# Reading an antibody interface on QueH

How can an antibody grip a surface that mixes acidic, basic and aromatic side chains? Charged groups that give up water need polar partners, while nonpolar groups need a close fit. That is the problem posed by a patch of helices, loops and strand on epoxyqueuosine reductase QueH from Dehalococcoides mccartyi.

Target sequence: MAPKLLLHGCCAHCTAYSFKYWQEQGFAVSVYWYNPNIHPFMEHQSRLEAMRKLSAEMGFELITEPSYHMAEYFKNVSANVDGRCRICFDMRLGQTAAYAAGHGYEYFSSSLFISPHQKHQDAVCSAEALAKETGVRFAYADLRKRYSDSRHITKPLDLYRQQYCGCVYSEYERFGKPNSPA

Starting antibody Fv: VH: EVQLLESGGGLVQPGGSLRLSCAASGFTFSKYEMSWVRQAPGKGLEWVSDISSSGYTIYYADSVKGRFTISRDNSKNTLYLQMNSLRAEDTAVYYCARDRGWYSGYDFDYWGQGTTVTVSS VL: QAVLTQPASLSASPGASASLTCTLRSGINVGTYRIYWYQQKPGSPPQYLLRYKSDSDKQQGSGVPSRFSGSKDASANAGILLISGLQSEDEADYYCMIWYSDAYVFGGGTKLTVL

Computed backbone of the complex, before any changes:
């Protein structure tokens, strides 16, 4: 019987190839949506709708956390905005590992590991620590050289195209004026 | 078959240093976490340090933190433990132990035969 | 205060059962931890037996007889290793272990004597 892997989906564009990769490695793969880092709410919903469309097209099970937990994200991040990426990985991957532990998944991973735009080593460290804590195994592959393959899958689907990493801090960093007084 | 062969043990004076090595074979070393576990004469097991398969995540027991350094060379299938500022209470058999892997394995499912470190004046 | 406490020794007769306890420190709830068990015979390194968190989260080590099993006693805040149908070859030291506070922590071990 194929081992069960819970794949955290950071967005549809990263998930398409990541899902295919782990399925080809012989896993029974389910995709888990928990992204409290995406703001504002309408942006979160637009990205979630893109994931739902991908799920229908590729035929994977999509599991969504019913609560958005935006307020918890800001509570955890507000004291250390410069270090927020590790906190964000701990929240998203932590929820994924906890769900895996409670629902009979031997393995977890994330579509974060295909992204050339993420702090890759920080995400790996977060997942490794969580695997130790929960006892669920972390399945790791560095898929950053395959990001274009994921875009080839999603481009014909005309999915919502995100314009920033996800949080309001990253939106300001990308589009804000560097000289504005606080 | 999985084999773990420790070396580098010996007699050393307090305050001295030793470097332990563990040569691994029979499995894909780079996909497994590795630990050092020690056992003082006539005593129980004491975990010393753990290093993730990537080498990015490292843990130490409080009793050795700041004095011991775990490392690995995945190209040589070798685990290391650099032991500095040695004390009498560090006297033990030091085991190399395989921890969980990316896809398989159990926590500490294979152990080496151990190498003996004796710290005495 | 030790994180894990095991009795130093236990004796039982061949064919009987032995129940080895691994008690967690007050303030650490046994229910949230995966308990690992190891057997060590004189002059040999330890060998993995099994792990237990719950009936839906447990694992038997490769080649470990089914007469070895894990459980928990929530009222005693303890992990339990049950060895049924004791054989003379089961005479050994037995250690429990958990991952706690960024460390693997072993119990002090129980010497099981089969008389």
């Amino acid at each position: 019987m194929a081992p069960k892997l819970l794949l955290h989906g950071c967005c549809a564009h990263c998930t398409a190839y990541s899902f295919k990769y782990w399925q080809e490695q012989g896993f029974a793969v389910s995709v888990y949506w928990y992204n409290p880092n995406i703001h504002p709410f309408m942006e979160h919903q637009s990205r979630l709708e893109a994931m739902r469309k991908l799920s229908a097209e590729m035929g994977f099970e999509l599991i969504t956390e019913p609560s958005y937990h935006m307020a918890e994200y800001f509570k955890n991040v507000s004291a250390n905005v410069d270090g927020r990426c590790r906190i964000c990985f701990d929240m998203r991957l932590g929820q994924t590992a906890a769900y895996a532990a409670g629902h009979g998944y031997e393995y977890f991973s994330s579509s974060l590991f295909i992204s050339p735009h993420q702090k890759h080593q920080d995400a790996v460290c977060s997942a490794e620590a969580l695997a130790k804590e929960t006892g669920v195994r972390f399945a790791y592959a560095d898929l950053r050289k395959r990001y274009s393959d994921s875009r080839h899958i999603t481009k014909p689907l005309d999915l919502y195209r995100q314009q920033y990493c996800g949080c309001v801090y990253s939106e300001y960093e990308r589009f804000g004026k560097p000289n504005s007084p606080a | 078959e999985v084999q773990l062969l420790e070396s580098g043990g010996g007699l050393v004076q307090p305050g001295g240093s030793l470097r332990l090595s563990c040569a691994a074979s029979g499995f894909t070393f780079s996909k497994y976490e590795m630990s050092w576990v020690r056992q003082a004469p006539g005593k129980g097991l004491e975990w010393v340090s753990d290093i993730s398969s990537s080498g990015y995540t490292i843990y130490y027991a409080d009793s050795v933190k700041g004095r011991f350094t775990i490392s690995r060379d995945n190209s040589k299938n070798t685990l290391y433990l650099q032991m500095n500022s040695l004390r009498a209470e560090d006297t033990a058999v030091y085991y190399c132990a395989r921890d969980r892997g990316w896809y398989s394995g159990y926590d500490f499912d294979y152990w080496g035969q151990g190498t003996t470190v004796t710290v005495s004046s | 205060q030790a994180v894990l406490t095991q009795p130093a020794s236990l004796s039982a007769s061949p064919g009987a059962s032995a129940s080895l306890t691994c008690t967690l420190r007050s303030g650490i709830n046994v229910g949230t931890y995966r308990i690992y068990w190891y057997q060590q015979k004189p002059g040999s390194p330890p060998q993995y037996l099994l792990r237990y968190k719950s009936d839906s989260d447990k694992q038997q080590g490769s080649g470990v007889p089914s007469r070895f099993s894990g459980s928990k006693d929530a009222s005693a805040n303890a992990g339990i290793l049950l060895i049924s149908g004791l054989q003379s070859e089961d005479e050994a030291d037995y250690y429990c272990m958990i991952w706690y506070s960024d460390a693997y922590v072993f119990g002090g071990g129980t010497k099981l004597t089969v008389l």

All structures and binding effects here come from computation, not measurement. Binder residues carry H: for the heavy chain or L: for the light chain, and target residues have no prefix. Numbering runs sequentially along each chain rather than following an antibody scheme. Each candidate is built from and compared with the reference, the best design so far. The first reference is the starting Fv, which has no reliable placement on QueH.

## H:S54W, H:Y103L, L:R34Q and L:W99N

Were the binder to carry these four edits, how would it fare? Likely just as poorly as the reference. The edits reshape CDR-H2, H3, L1 and L3, but neither design settles convincingly on the target, so there are no dependable contacts to compare. None is kept.

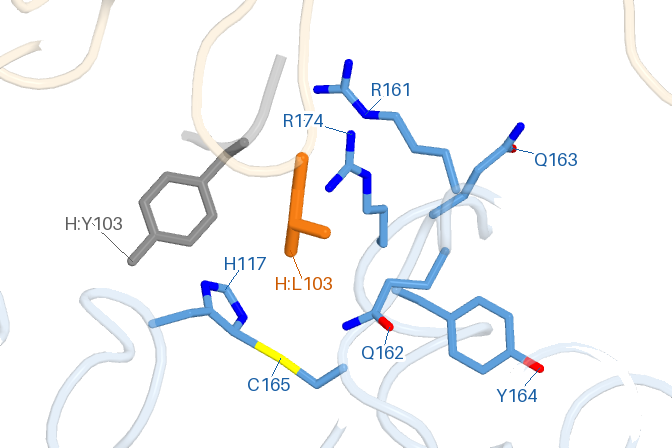
H:Y103L near His117, Arg161, Tyr164 and Arg174, with the old binder overlaid on the new pose; in close-ups the old side chain is gray, the new one orange and target residues blue. The close-ups each come from a single predicted structure, whose polar contacts are dashed; the description keeps to bonds found in a majority of the models.

## H:Y56W, H:W102L, H:Y103W and L:D102K

Do these edits weaken or strengthen binding? They greatly strengthen predicted binding, and a defined interface appears. In CDR-H2, H:Trp56 lies against His120, Gln121 and Val124. In CDR-H3, H:Leu102 meets Tyr140, while H:Trp103 rests on Trp22 and makes a backbone hydrogen bond to Tyr107. L:Lys102, in CDR-L3, finds no lasting partner.

Broad indole rings plausibly suit these patches by covering nonpolar surface, but no single edit can take the credit. All four enter the reference.

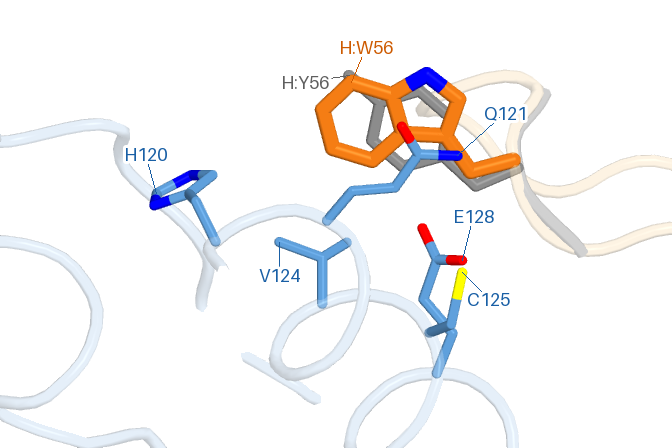
H:Y56W with His120, Gln121, Val124, Cys125 and Glu128.

## H:Y106D

If only improvements are worth making, does H:Y106D qualify? It doesn't; predicted binding dips slightly. H:Tyr106 in CDR-H3 grazes Arg137, whereas aspartate holds no contact despite its complementary charge. Losing the ring may cost a little packing or loop support. Tyrosine stays.

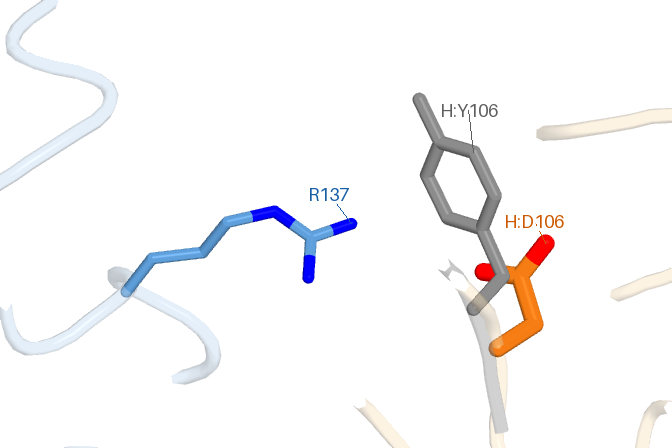
H:Y106D with Arg137.

## H:S53K, H:Y106E and L:D57N

Do these edits cost anything? Yes, a large loss of binding is predicted, and the binder no longer has a reliable placement. In the reference, H:Ser53 in CDR-H2 brushes Glu128, H:Tyr106 brushes Arg137, and L:Asp57 in CDR-L2 has no regular partner. All three edits alter charge, but such light contacts do not identify a cause. The reference stands.

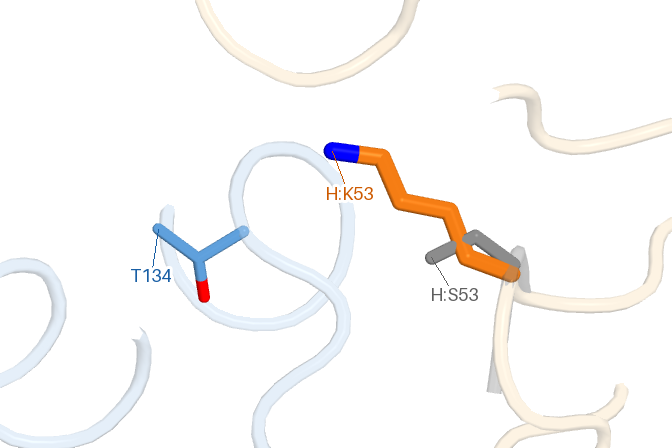
H:S53K with Thr134, the old binder overlaid on the new pose.

## H:W56H and H:G105E

Is the effect of this pair on affinity positive, negative or null? Strongly negative, by prediction. In the reference, H:Trp56 covers His120, Gln121 and Val124, and the backbone of H:Gly105 in CDR-H3 hydrogen bonds to Arg137. The candidate sits differently, with H:His56 against Arg146 and H:Glu105 forming a salt bridge with Arg161.

The smaller ring, the side chain added to a glycine, or both may undermine the earlier fit. Neither edit is kept.

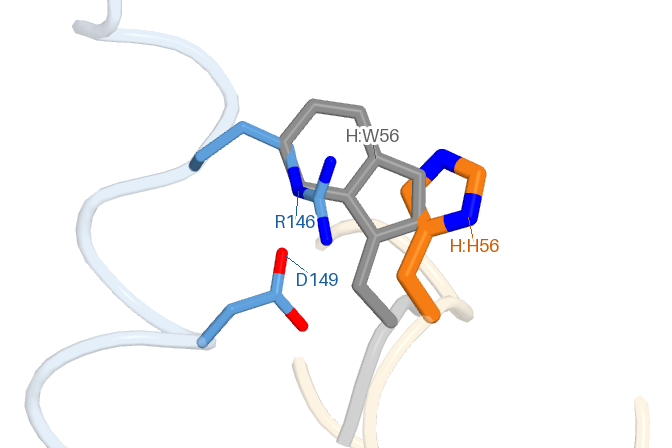
H:W56H with Arg146 and Asp149, the old binder overlaid on the new pose.

## H:K31D and L:K102S

Say we engineer in these two edits: gain, loss or no real change? A predicted gain. Neither H:31 in CDR-H1 nor L:102 engages the target consistently, before or after, although H:Trp103 picks up contact with Ala139. A more negative binder might suit basic residues such as Lys132 and Arg137, but direct contacts do not explain the result. Both edits enter the reference.

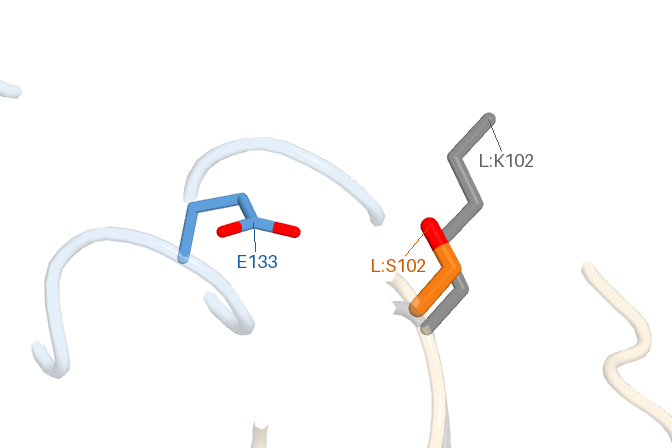
L:K102S with Glu133.

## H:D31A, H:S53Y and L:S102K

With these three edits, how would the binder compare? Likely worse than the reference. H:Tyr53 presses against Glu128, which serine only skims, and L:Lys102 just reaches Glu133. H:31 loses its charge and still has no partner. The bulky ring may crowd the polar surroundings of Glu128, or the lost acid may matter. The reference is unchanged.

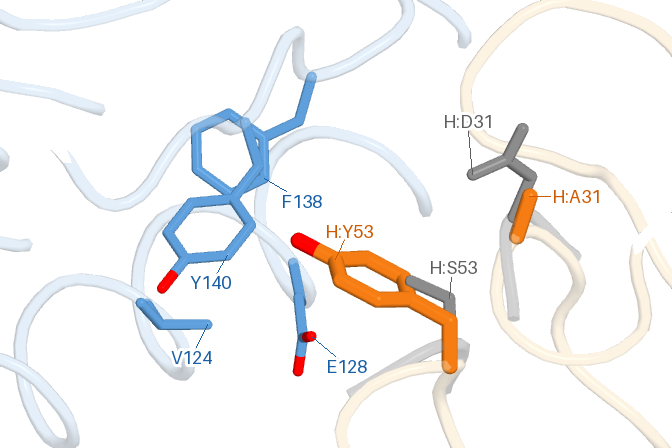
H:S53Y and H:D31A with Val124, Glu128, Phe138 and Tyr140.

## H:D31A, L:D57N and L:S102K

Does this combination weaken or strengthen binding? It slightly weakens modelled binding. None of these positions holds a target contact in either design. Elsewhere, H:Arg100 moves from Lys132 toward Gly135 and the like-charged Arg137, and L:Tyr104 loses its packing with Lys132. The cost appears indirect, and the edits are dropped.

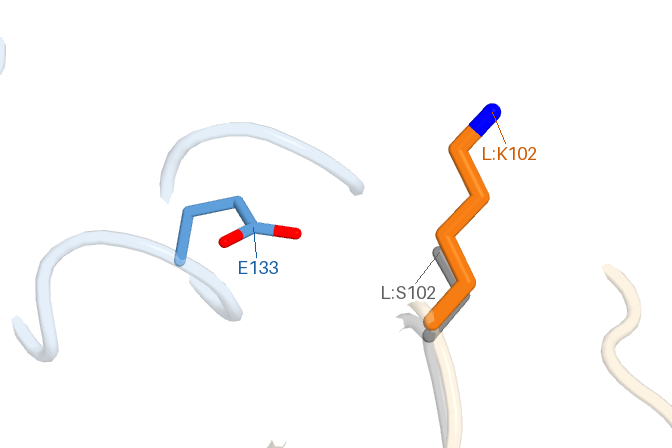
L:S102K with Glu133.

## L:T32K and L:S102K

On a budget that covers only improvements, does this pair qualify? It doesn't; predicted binding is essentially flat. L:32 in CDR-L1 has no stable contact as threonine or lysine, and L:Lys102 adds only a glancing touch on Glu133. L:Trp99 gains contact with Glu133 while H:Trp56 loses His120, changes that may offset each other. The reference stays.

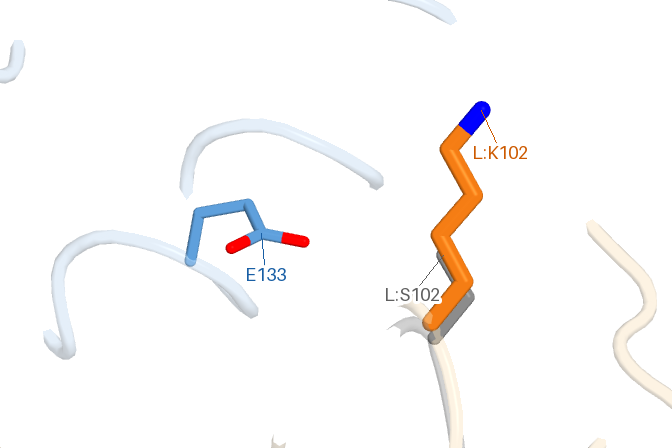
L:S102K with Glu133.

## H:S54T and H:Y106E

Is there a cost to these two edits? Yes, predicted binding falls. In CDR-H2, H:Thr54 keeps serine's hydrogen bond to Glu128 and adds contact with Tyr140. H:Glu106, like tyrosine, only skims Arg137. Meanwhile H:Arg100 loses packing with Lys132, and L:Arg34 loses a hydrogen bond to the Thr134 backbone. The earlier aspartate result casts suspicion on the acid at H:106, though this pair alone cannot settle that. The candidate is set aside.

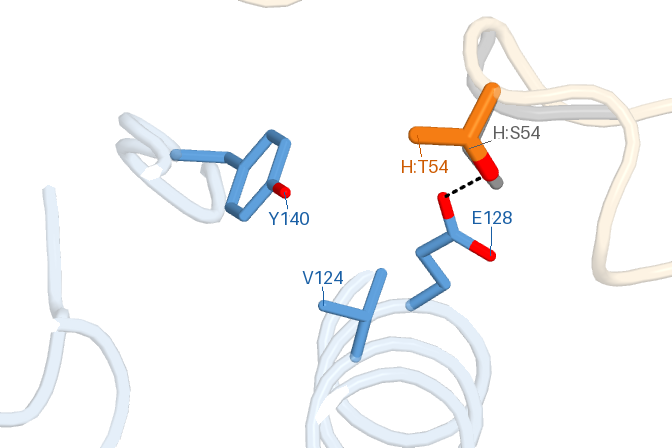
H:S54T with Val124, Glu128 and Tyr140.

## H:S54T, L:T32K and L:S102K

Is the effect of this trio positive, negative or null? Slightly positive for computed affinity. H:Thr54 again retains the Glu128 hydrogen bond and reaches Tyr140, while L:Lys32 has no partner and L:Lys102 grazes Glu133.

The two light-chain edits are neutral as a pair, so the small gain points to H:S54T. Threonine probably helps by adding a methyl group beside an aromatic ring without giving up the hydroxyl. All three edits enter the reference.

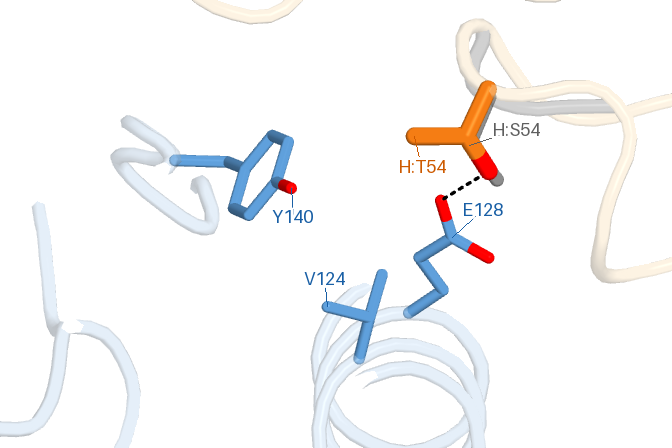
H:S54T with Val124, Glu128 and Tyr140.

## H:Y106E

Say we introduce H:Y106E alone: gain, loss or no real change? A predicted loss. Glutamate turns tyrosine's faint contact with Arg137 into a salt bridge, and new contacts appear at Cys125, Lys132 and Gly135. However, H:Asp99 loses its salt bridge to Lys132, and H:Arg100 loses its hydrogen bond to the Ala131 backbone. The new ion pair seemingly fails to repay the disturbance to CDR-H3. Tyrosine remains.

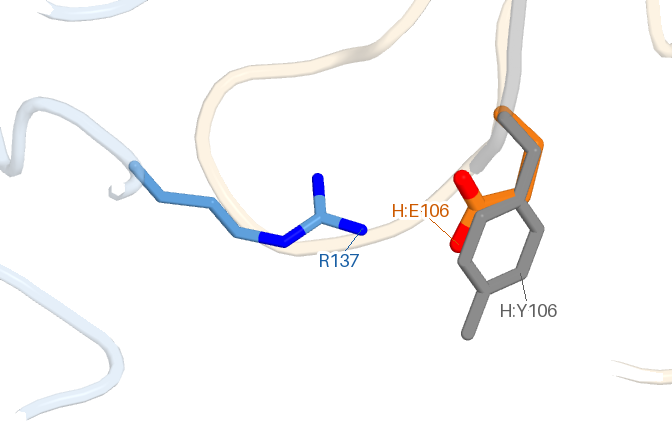
H:Y106E with Arg137.

## H:L102I, H:Y106E and L:D57N

Were the binder to carry these edits, how would it fare? Likely a little worse than the reference. H:Ile102 makes much the same light contacts as leucine, trading Tyr140 for Ala139. H:106 still only brushes Arg137, and L:57 stays unengaged. H:Arg100 again switches its hydrogen bond from the Ala131 backbone to that of Gly135, as with H:Y106E alone, so isoleucine cannot be singled out for blame. Nothing is carried forward.

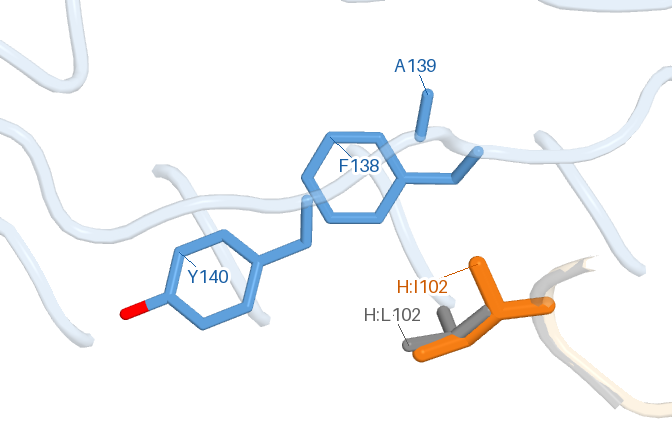
H:L102I with Phe138, Ala139 and Tyr140.

## H:T54V, H:Y106E and L:D57N

Does this set weaken or strengthen binding? It weakens predicted binding. H:Val54 keeps the Tyr140 contact but lacks the hydroxyl that bonds to Glu128, and H:Ser52 and H:Thr57 also lose packing there. H:Glu106 forms a salt bridge with Arg137, H:Arg100 lets go of Ala131, and L:57 remains without a partner. The missing hydroxyl may contribute, but H:Y106E alone also gives a predicted loss. The reference holds.

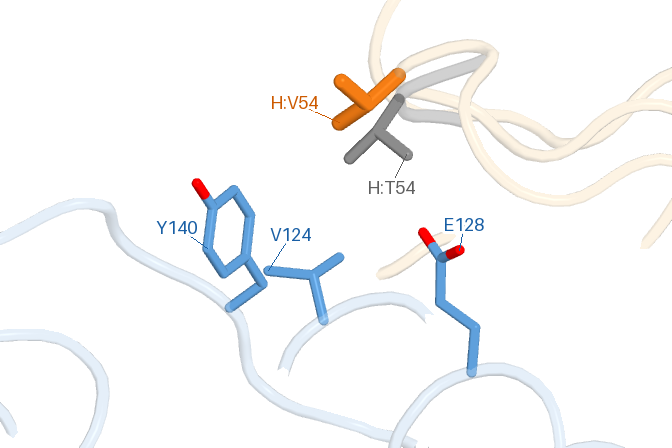
H:T54V with Val124, Glu128 and Tyr140.

## The resulting design

The overall best is the candidate that adds H:S54T, L:T32K and L:S102K. Relative to the start, it carries H:K31D, H:S54T, H:Y56W, H:W102L, H:Y103W, L:T32K and L:D102K. It is predicted to bind far better, through a confidently modelled interface.

Its sequence: VH: EVQLLESGGGLVQPGGSLRLSCAASGFTFSDYEMSWVRQAPGKGLEWVSDISSTGWTIYYADSVKGRFTISRDNSKNTLYLQMNSLRAEDTAVYYCARDRGLWSGYDFDYWGQGTTVTVSS VL: QAVLTQPASLSASPGASASLTCTLRSGINVGKYRIYWYQQKPGSPPQYLLRYKSDSDKQQGSGVPSRFSGSKDASANAGILLISGLQSEDEADYYCMIWYSKAYVFGGGTKLTVL

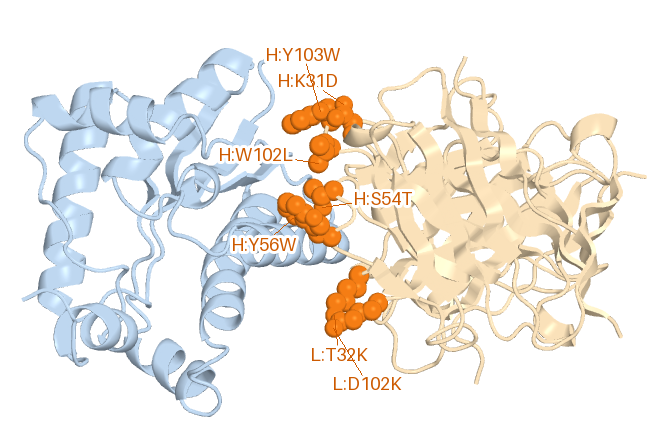
The whole final complex, with the target pale blue, the binder pale orange and side chains that differ from the start as orange spheres.

## What QueH wants from a binder

The predictions favor large aromatic side chains on two patches: H:Trp56 over His120, Gln121 and Val124, and H:Trp103 against Trp22, Phe27 and Ala139. Around Glu128 they favor small hydroxyl donors, namely H:Ser52, H:Thr54 and H:Thr57, with H:Thr54 also reaching Tyr140.

In the favored model, Lys132 pairs with three acids, H:Glu33, H:Asp50 and H:Asp99, and is flanked by L:Trp99 and L:Tyr104. Arg137 is held through backbone hydrogen bonds with H:Gly101, H:Ser104 and H:Gly105, which suggests preserving these small residues and the shape of CDR-H3.

The predictions most consistently disfavor replacing H:Tyr106 with an acid, even when a salt bridge results. Bulky residues at H:53, valine at H:54, histidine at H:56, glutamate at H:105 and alanine in place of H:Asp31 also call for caution, although each appears only alongside other edits.